Engineer: The target is DNA ligase, possibly a single domain of it: MAKHDLREYRDKRRSSNTSEPMGDASASEPSGDASTTGKRGKAEEPVFVIQRHEATNLHFDFRLEIDGVLVSWAVPKGPSLDPSTKRLAHRTEDHPLDYADFEGRIGEGYGAGTVIVWDTGTFANATEIDGDSVSASQGLDDGHLVVDLHGEKLSGAFALTQTKLNGDPANWLLVKVDDSGADRRRKPTSTQNESVLSGRGNDDI

The starting nanobody, numbered sequentially along its chain, is: QVQLVESGGGLVQPGRSLRLSCAASGYTIRYSNLAWYRQAPGKQRELVASILGGRRINYADSVKGRFTISRDNGKNTVYLQMNSLKPEDTAVYYCNVGSGQYWGQGTQVTVSS

Here is the predicted structure of the unmutated complex.
Amino acid sequence: MAKHDLREYRDKRRSSNTSEPMGDASASEPSGDASTTGKRGKAEEPVFVIQRHEATNLHFDFRLEIDGVLVSWAVPKGPSLDPSTKRLAHRTEDHPLDYADFEGRIGEGYGAGTVIVWDTGTFANATEIDGDSVSASQGLDDGHLVVDLHGEKLSGAFALTQTKLNGDPANWLLVKVDDSGADRRRKPTSTQNESVLSGRGNDDI
Amino acid sequence: QVQLVESGGGLVQPGRSLRLSCAASGYTIRYSNLAWYRQAPGKQRELVASILGGRRINYADSVKGRFTISRDNGKNTVYLQMNSLKPEDTAVYYCNVGSGQYWGQGTQVTVSS
């Protein structure tokens, strides 16, 4: 019944030269529980991370914690605050949760380059399909997600929608919802390129 | 520059408590993977407690129910509350942030009568 596993992540990184977390199975355990009827264990809000990856081609990795892993999209131009802009988002392999704060150089092989945490925080699922609220996991399966980001650089809702272009299920679009977090003029992917964790840019890694 | 400074270690009698602190500078812990490790003489360093993805808390079986990891984002500080200490808890304790990227210099905890 596992919907997500890290086999593809590990297979692509089988080389011994990566500095990336390998995501031991115990580190990918599901989020903590929310109890019903007024009881809460250690409630855990899901995280998002957007990593700026300077490789042969610059891109941003947009990642959401869903079902105990980081469901991931490569977004070559990064997120836009302009609701009229549609950004290509190519779904990639799921990543382990401990990848969410990874910064560093990937020296050779898959993904070589430098990585910083460009933005991070928590999110609330705001996905509706045909007027009904659905879980982020169900939205992912159905090809449509809306997530309300609470980040250091980004706030407000973003929609991820599968395009089915060329029959490729990995092709999605990332679009800013027109809410108080929208801004048609600011381009933070061009003007705010330091890590929210360390203050470093990719050239400082 | 990232610095992690552990404090709160010392010599205590079995059954007593200690609280370790790890103050971070140059690095924001609010969203980071955080951990405490320990290393006893002649042994490999072992995970004691962690907060992963900013939310998932794990403990080594040997400390469950006695130790509590926590953080104060306003002070940019990670804590380890250690209750009901045993001689087997004697070790140098290390703070770790960024999934192995940054380590403190360690603080000695000695549990002995």

Analyst: All structures and outcomes here are computed predictions, with no experimental check behind them.

Engineer: The first step is R56Y in CDR2, where the arginine rests against the target's P30 and L97. What happens?

Analyst: It outperforms the starting design in silico and is kept. The pose shifts, and tyrosine adds contacts with the target's A27, E29 and G68, plus a hydrogen bond to E65. Its ring probably fits this partly nonpolar surface better.

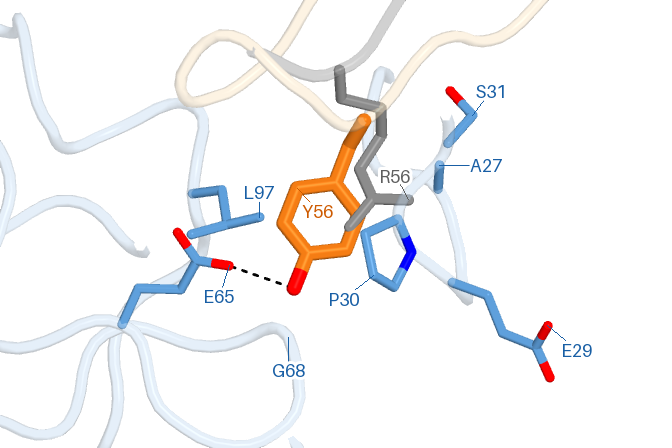
R56Y beside the target's P30, E65 and L97, with the old side chain gray, the new one orange and target residues blue. Each close-up shows one of several predicted models, with close polar atoms joined by dashes; only those that persist from model to model count as bonds in the text.

Engineer: Next come T28R in CDR1 and G53V in CDR2. The threonine bonds backbone to backbone with the target's L197, and the glycine grazes V47.

Analyst: The pair is predicted to be advantageous, and both carry forward. Arginine keeps that bond, adds one to the target's V196 backbone and forms a salt bridge with E152, while valine nestles against V47 and L97. Charge pairing, hydrophobic packing or both could be responsible.

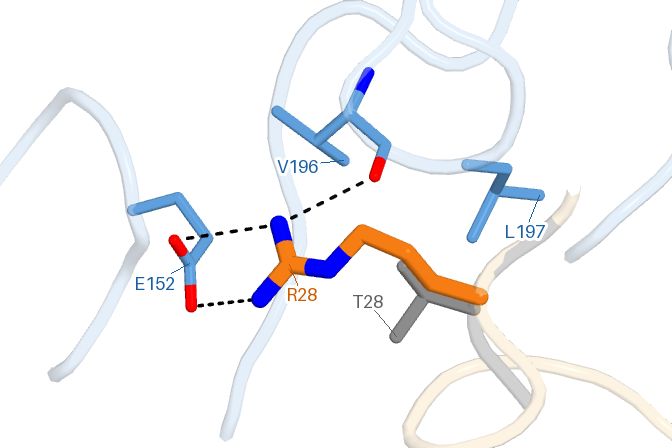
T28R with the target's E152, V196 and L197.

Engineer: What about G26V with S99Y? G26 skims the target's L197 and S198, while S99 in CDR3 hydrogen-bonds to D101 and the D98 backbone.

Analyst: This scores below the best design so far. Valine remains peripheral, and tyrosine trades both bonds for contact with the target's E20 and P21. That trade may be the cost, though neither substitution is isolated.

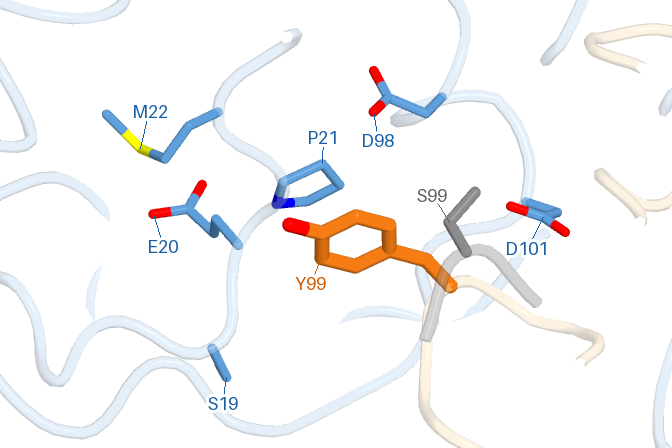
S99Y with the target's E20, P21, D98 and D101.

Engineer: I57 in CDR2 lies against the target's S31 and A34. How does I57P fare?

Analyst: It is predicted to be severely damaging. Proline finds no stable contact, the pose moves, and the binder's N33 loses hydrogen bonds to the target's L97, D98 and D101. Proline's constrained backbone may distort CDR2.

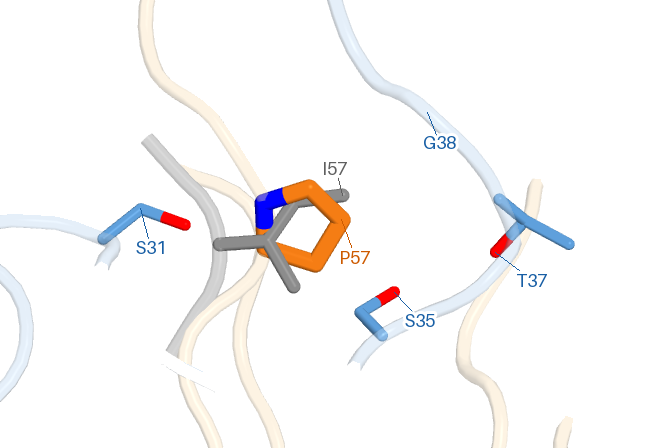
I57P near the target's S31 and S35, with the old binder laid onto the new pose.

Engineer: Take Y31I with Y56L. Y31 in CDR1 contacts the target's T120, G121 and L197 and hydrogen-bonds to E152. Y56 covers S28 through P30 and L97, and bonds to E65.

Analyst: The variant underperforms the best design so far in silico. Isoleucine retains only the target's T120 and L197, and leucine hardly reaches E65 and L97. Both glutamate hydrogen bonds disappear, suggesting that hydrophobicity alone falls short at one or both sites.

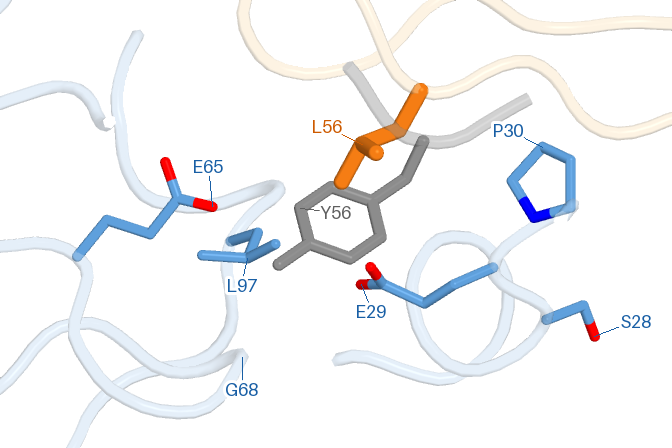
Y56L with the target's S28, P30, E65 and L97.

Engineer: And G26L with N33R? G26 is marginal, but N33 in CDR1 hydrogen-bonds to the target's D101 and the backbones of L97 and D98.

Analyst: They are predicted to be tolerated, without a gain, so neither is kept. Leucine stays marginal, and in a shifted pose arginine holds only a backbone bond to the target's D101. Asparagine's other bonds may be dispensable.

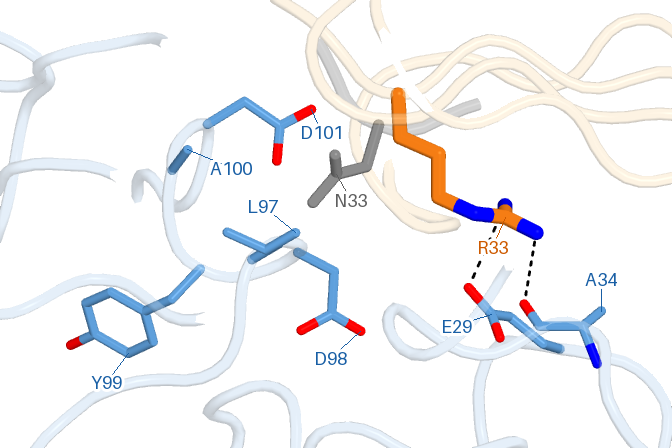
N33R with the target's L97, D98 and D101.

Engineer: The binder's neighboring S32 also hydrogen-bonds to the target's D101. What does S32E do?

Analyst: It scores far below the best design so far. No reliable binding arrangement emerges, so new contacts cannot be assigned. A longer, negatively charged side chain facing aspartate plausibly brings both crowding and repulsion.

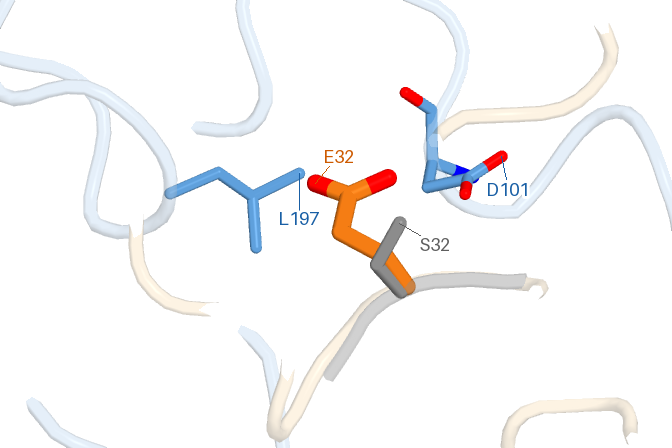
S32E near the target's D101 and L197, with the variant laid onto the earlier design's pose.

Engineer: Now G26K with L52I. G26 brushes the target's L197 and S198, and L52 in CDR2 lightly touches S26, L97 and D98.

Analyst: This combination is predicted to bind more tightly and becomes the best design so far. Isoleucine settles against the target's L97, while lysine makes little contact. Closer packing might help, as might positive charge near an acidic target, but the two cannot be separated.

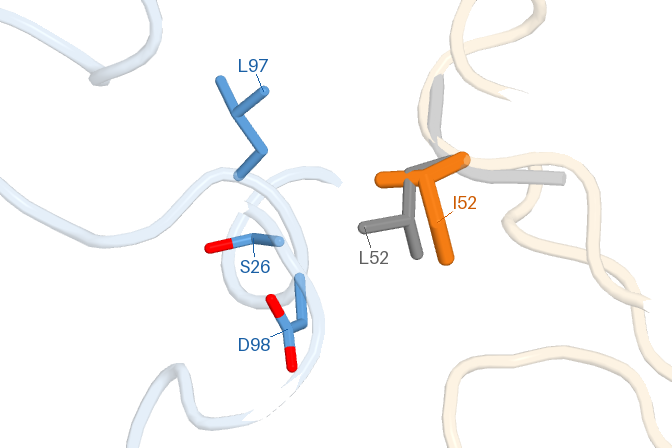
L52I with the target's S26, L97 and D98.

Engineer: How about R55P with S99P? R55 in CDR2 forms a salt bridge with the target's E65, bonds to the S31 and E44 backbones, and lies along E45 and P46. S99 bonds to D98 and D101.

Analyst: The predicted damage is large, and no dependable pose is found. Proline donates no hydrogen bonds and restricts the backbone, so either substitution could disrupt its loop's hold.

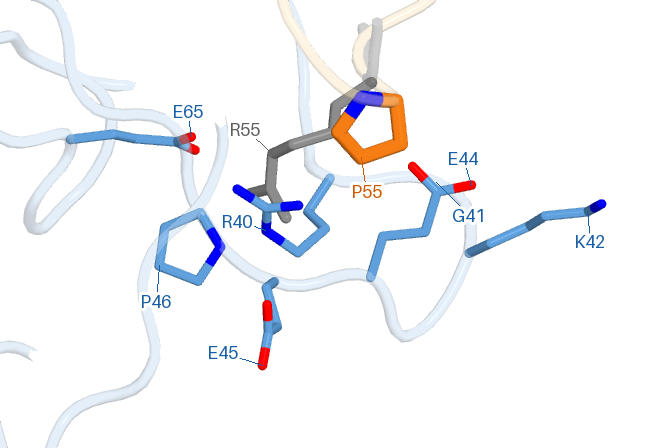
R55P with the target's E44, E45, P46 and E65.

Engineer: Back at N33, which bonds to the target's D101 and the D98 backbone, what does N33S give?

Analyst: It scores level with the best design so far and is not adopted. Serine keeps just the backbone bond to the target's D101. As with arginine, that main-chain link appears to be enough.

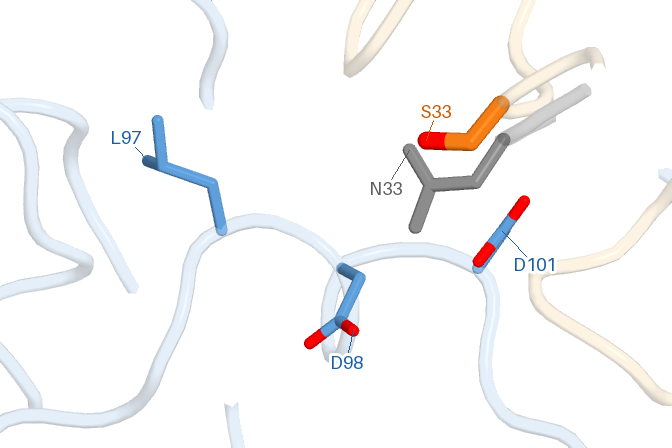
N33S with the target's L97, D98 and D101.

Engineer: Consider G54Y with S99F. G54 in CDR2 has no consistent target contact, while S99 has its bonds to the target's D98 and D101.

Analyst: Weaker binding is predicted. The pose shifts, with tyrosine reaching the target's V47 and hydrogen-bonding to T120 and the G121 backbone. Phenylalanine leans on P21 and D98 but loses serine's bonds. That loss may outweigh the additions, though tyrosine could also be at fault.

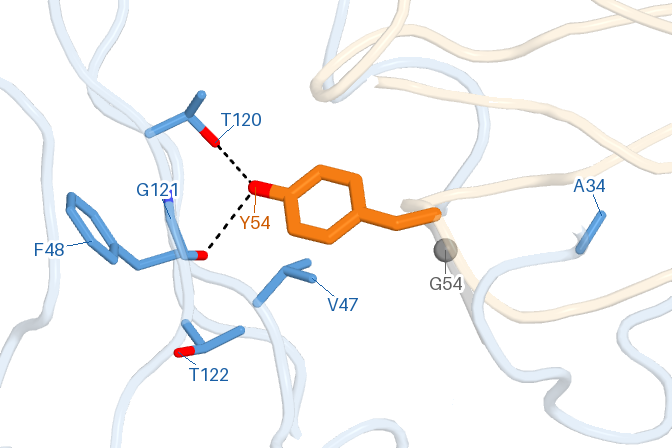
G54Y with the target's V47, T120 and G121.

Engineer: What if S32H replaces the serine that bonds to the target's D101?

Analyst: It underperforms heavily in silico. Histidine meets the target's L197 instead, and the binder's R28 loses its bonds to the V196 and L197 backbones. Together with the glutamate result, this suggests that the site needs a small hydrogen-bond donor.

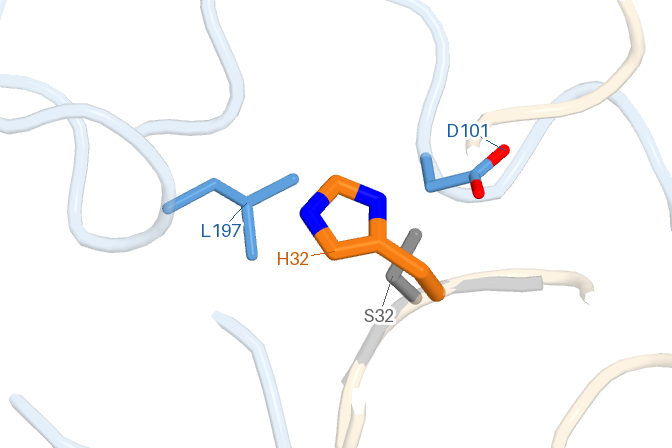
S32H with the target's D101 and L197.

Engineer: Then there is Y27R with G98L. Y27 in CDR1 sits against the target's L197 and S198, and G98 in CDR3 just grazes D101.

Analyst: This variant is predicted to bind much more weakly. Arginine adds a bond to the target's S198 backbone, and leucine contacts D101 and L197. However, the binder's R28 loses its bonds to the target backbone, and S32 lets go of D101. Either substitution may be displacing CDR1.

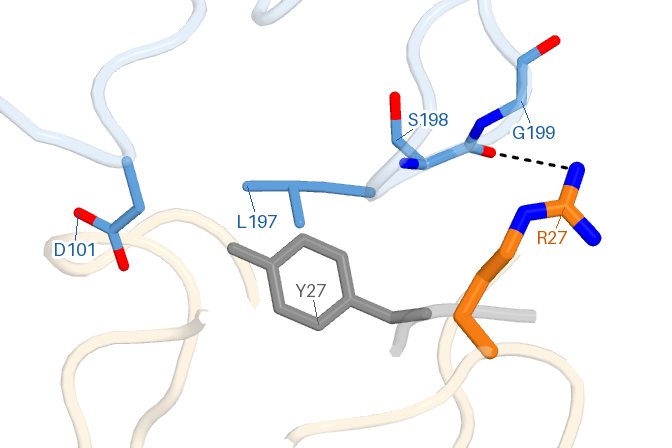
Y27R with the target's L197 and S198.

Engineer: What does R55W do alone, given arginine's salt bridge to the target's E65 and its contacts with S31 and E44 through P46?

Analyst: It scores far below the best design so far. The pose changes, and tryptophan touches only the target's E44. A neutral, rigid ring presumably cannot replace arginine's charge and reach among these glutamates.

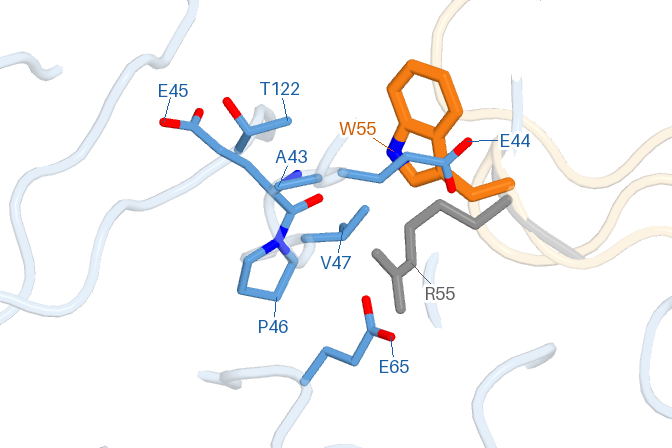
R55W with the target's E44, P46 and E65.

Engineer: And N33Y, replacing the asparagine that bonds to the target's D98 and D101?

Analyst: It is predicted to be damaging. The backbone bond to the target's D101 survives, as with serine and arginine, but the binder's S32 loses its own D101 bond and V53 leaves L97. The stiff ring probably disturbs its neighbors in a way that flexible arginine avoids.

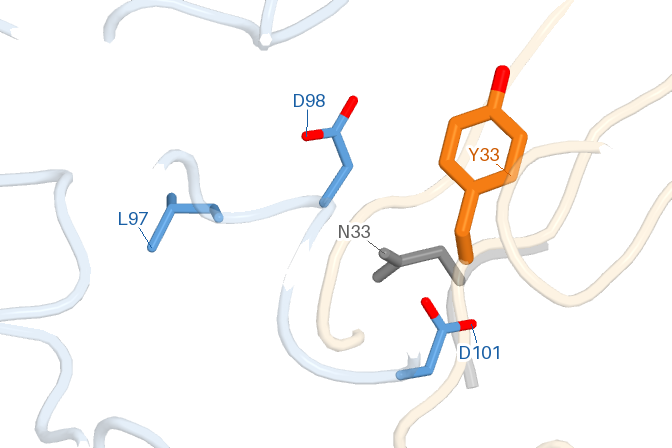
N33Y with the target's L97, D98 and D101.

Engineer: Which design comes out best overall?

Analyst: The one carrying G26K, T28R, L52I, G53V and R56Y. It far outperforms the start in silico, with a confidently predicted interface: QVQLVESGGGLVQPGRSLRLSCAASKYRIRYSNLAWYRQAPGKQRELVASIIVGRYINYADSVKGRFTISRDNGKNTVYLQMNSLKPEDTAVYYCNVGSGQYWGQGTQVTVSS

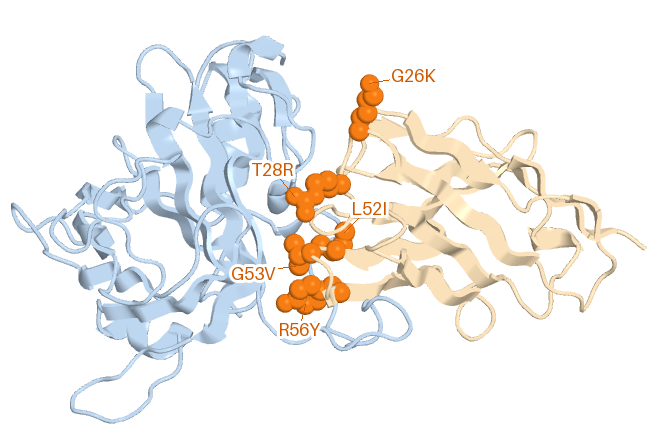
The final complex, with the target pale blue, the binder pale orange and side chains that differ from the start as orange spheres.

Engineer: What does this target want from a binder?

Analyst: The predictions favor arginine and tyrosine facing its glutamates: binder R55 and Y56 at E65 and, on evidence from paired substitutions, R28 and Y31 at E152. They also favor small polar side chains at the target's D101, clearly binder S32 and probably S99. Branched hydrophobic residues at binder positions 52 and 53 appear to suit the target's L97 and V47, while Y27 and R28 hold the L197 loop.

Binder position 33 is more permissive, accepting serine or arginine but not tyrosine. The predictions argue against larger or acidic residues at 32, tryptophan at 55, proline at 57 and, less certainly, rings at 99. Added contacts tend not to pay when they displace the hydrogen bonds around the target's D101 and L197.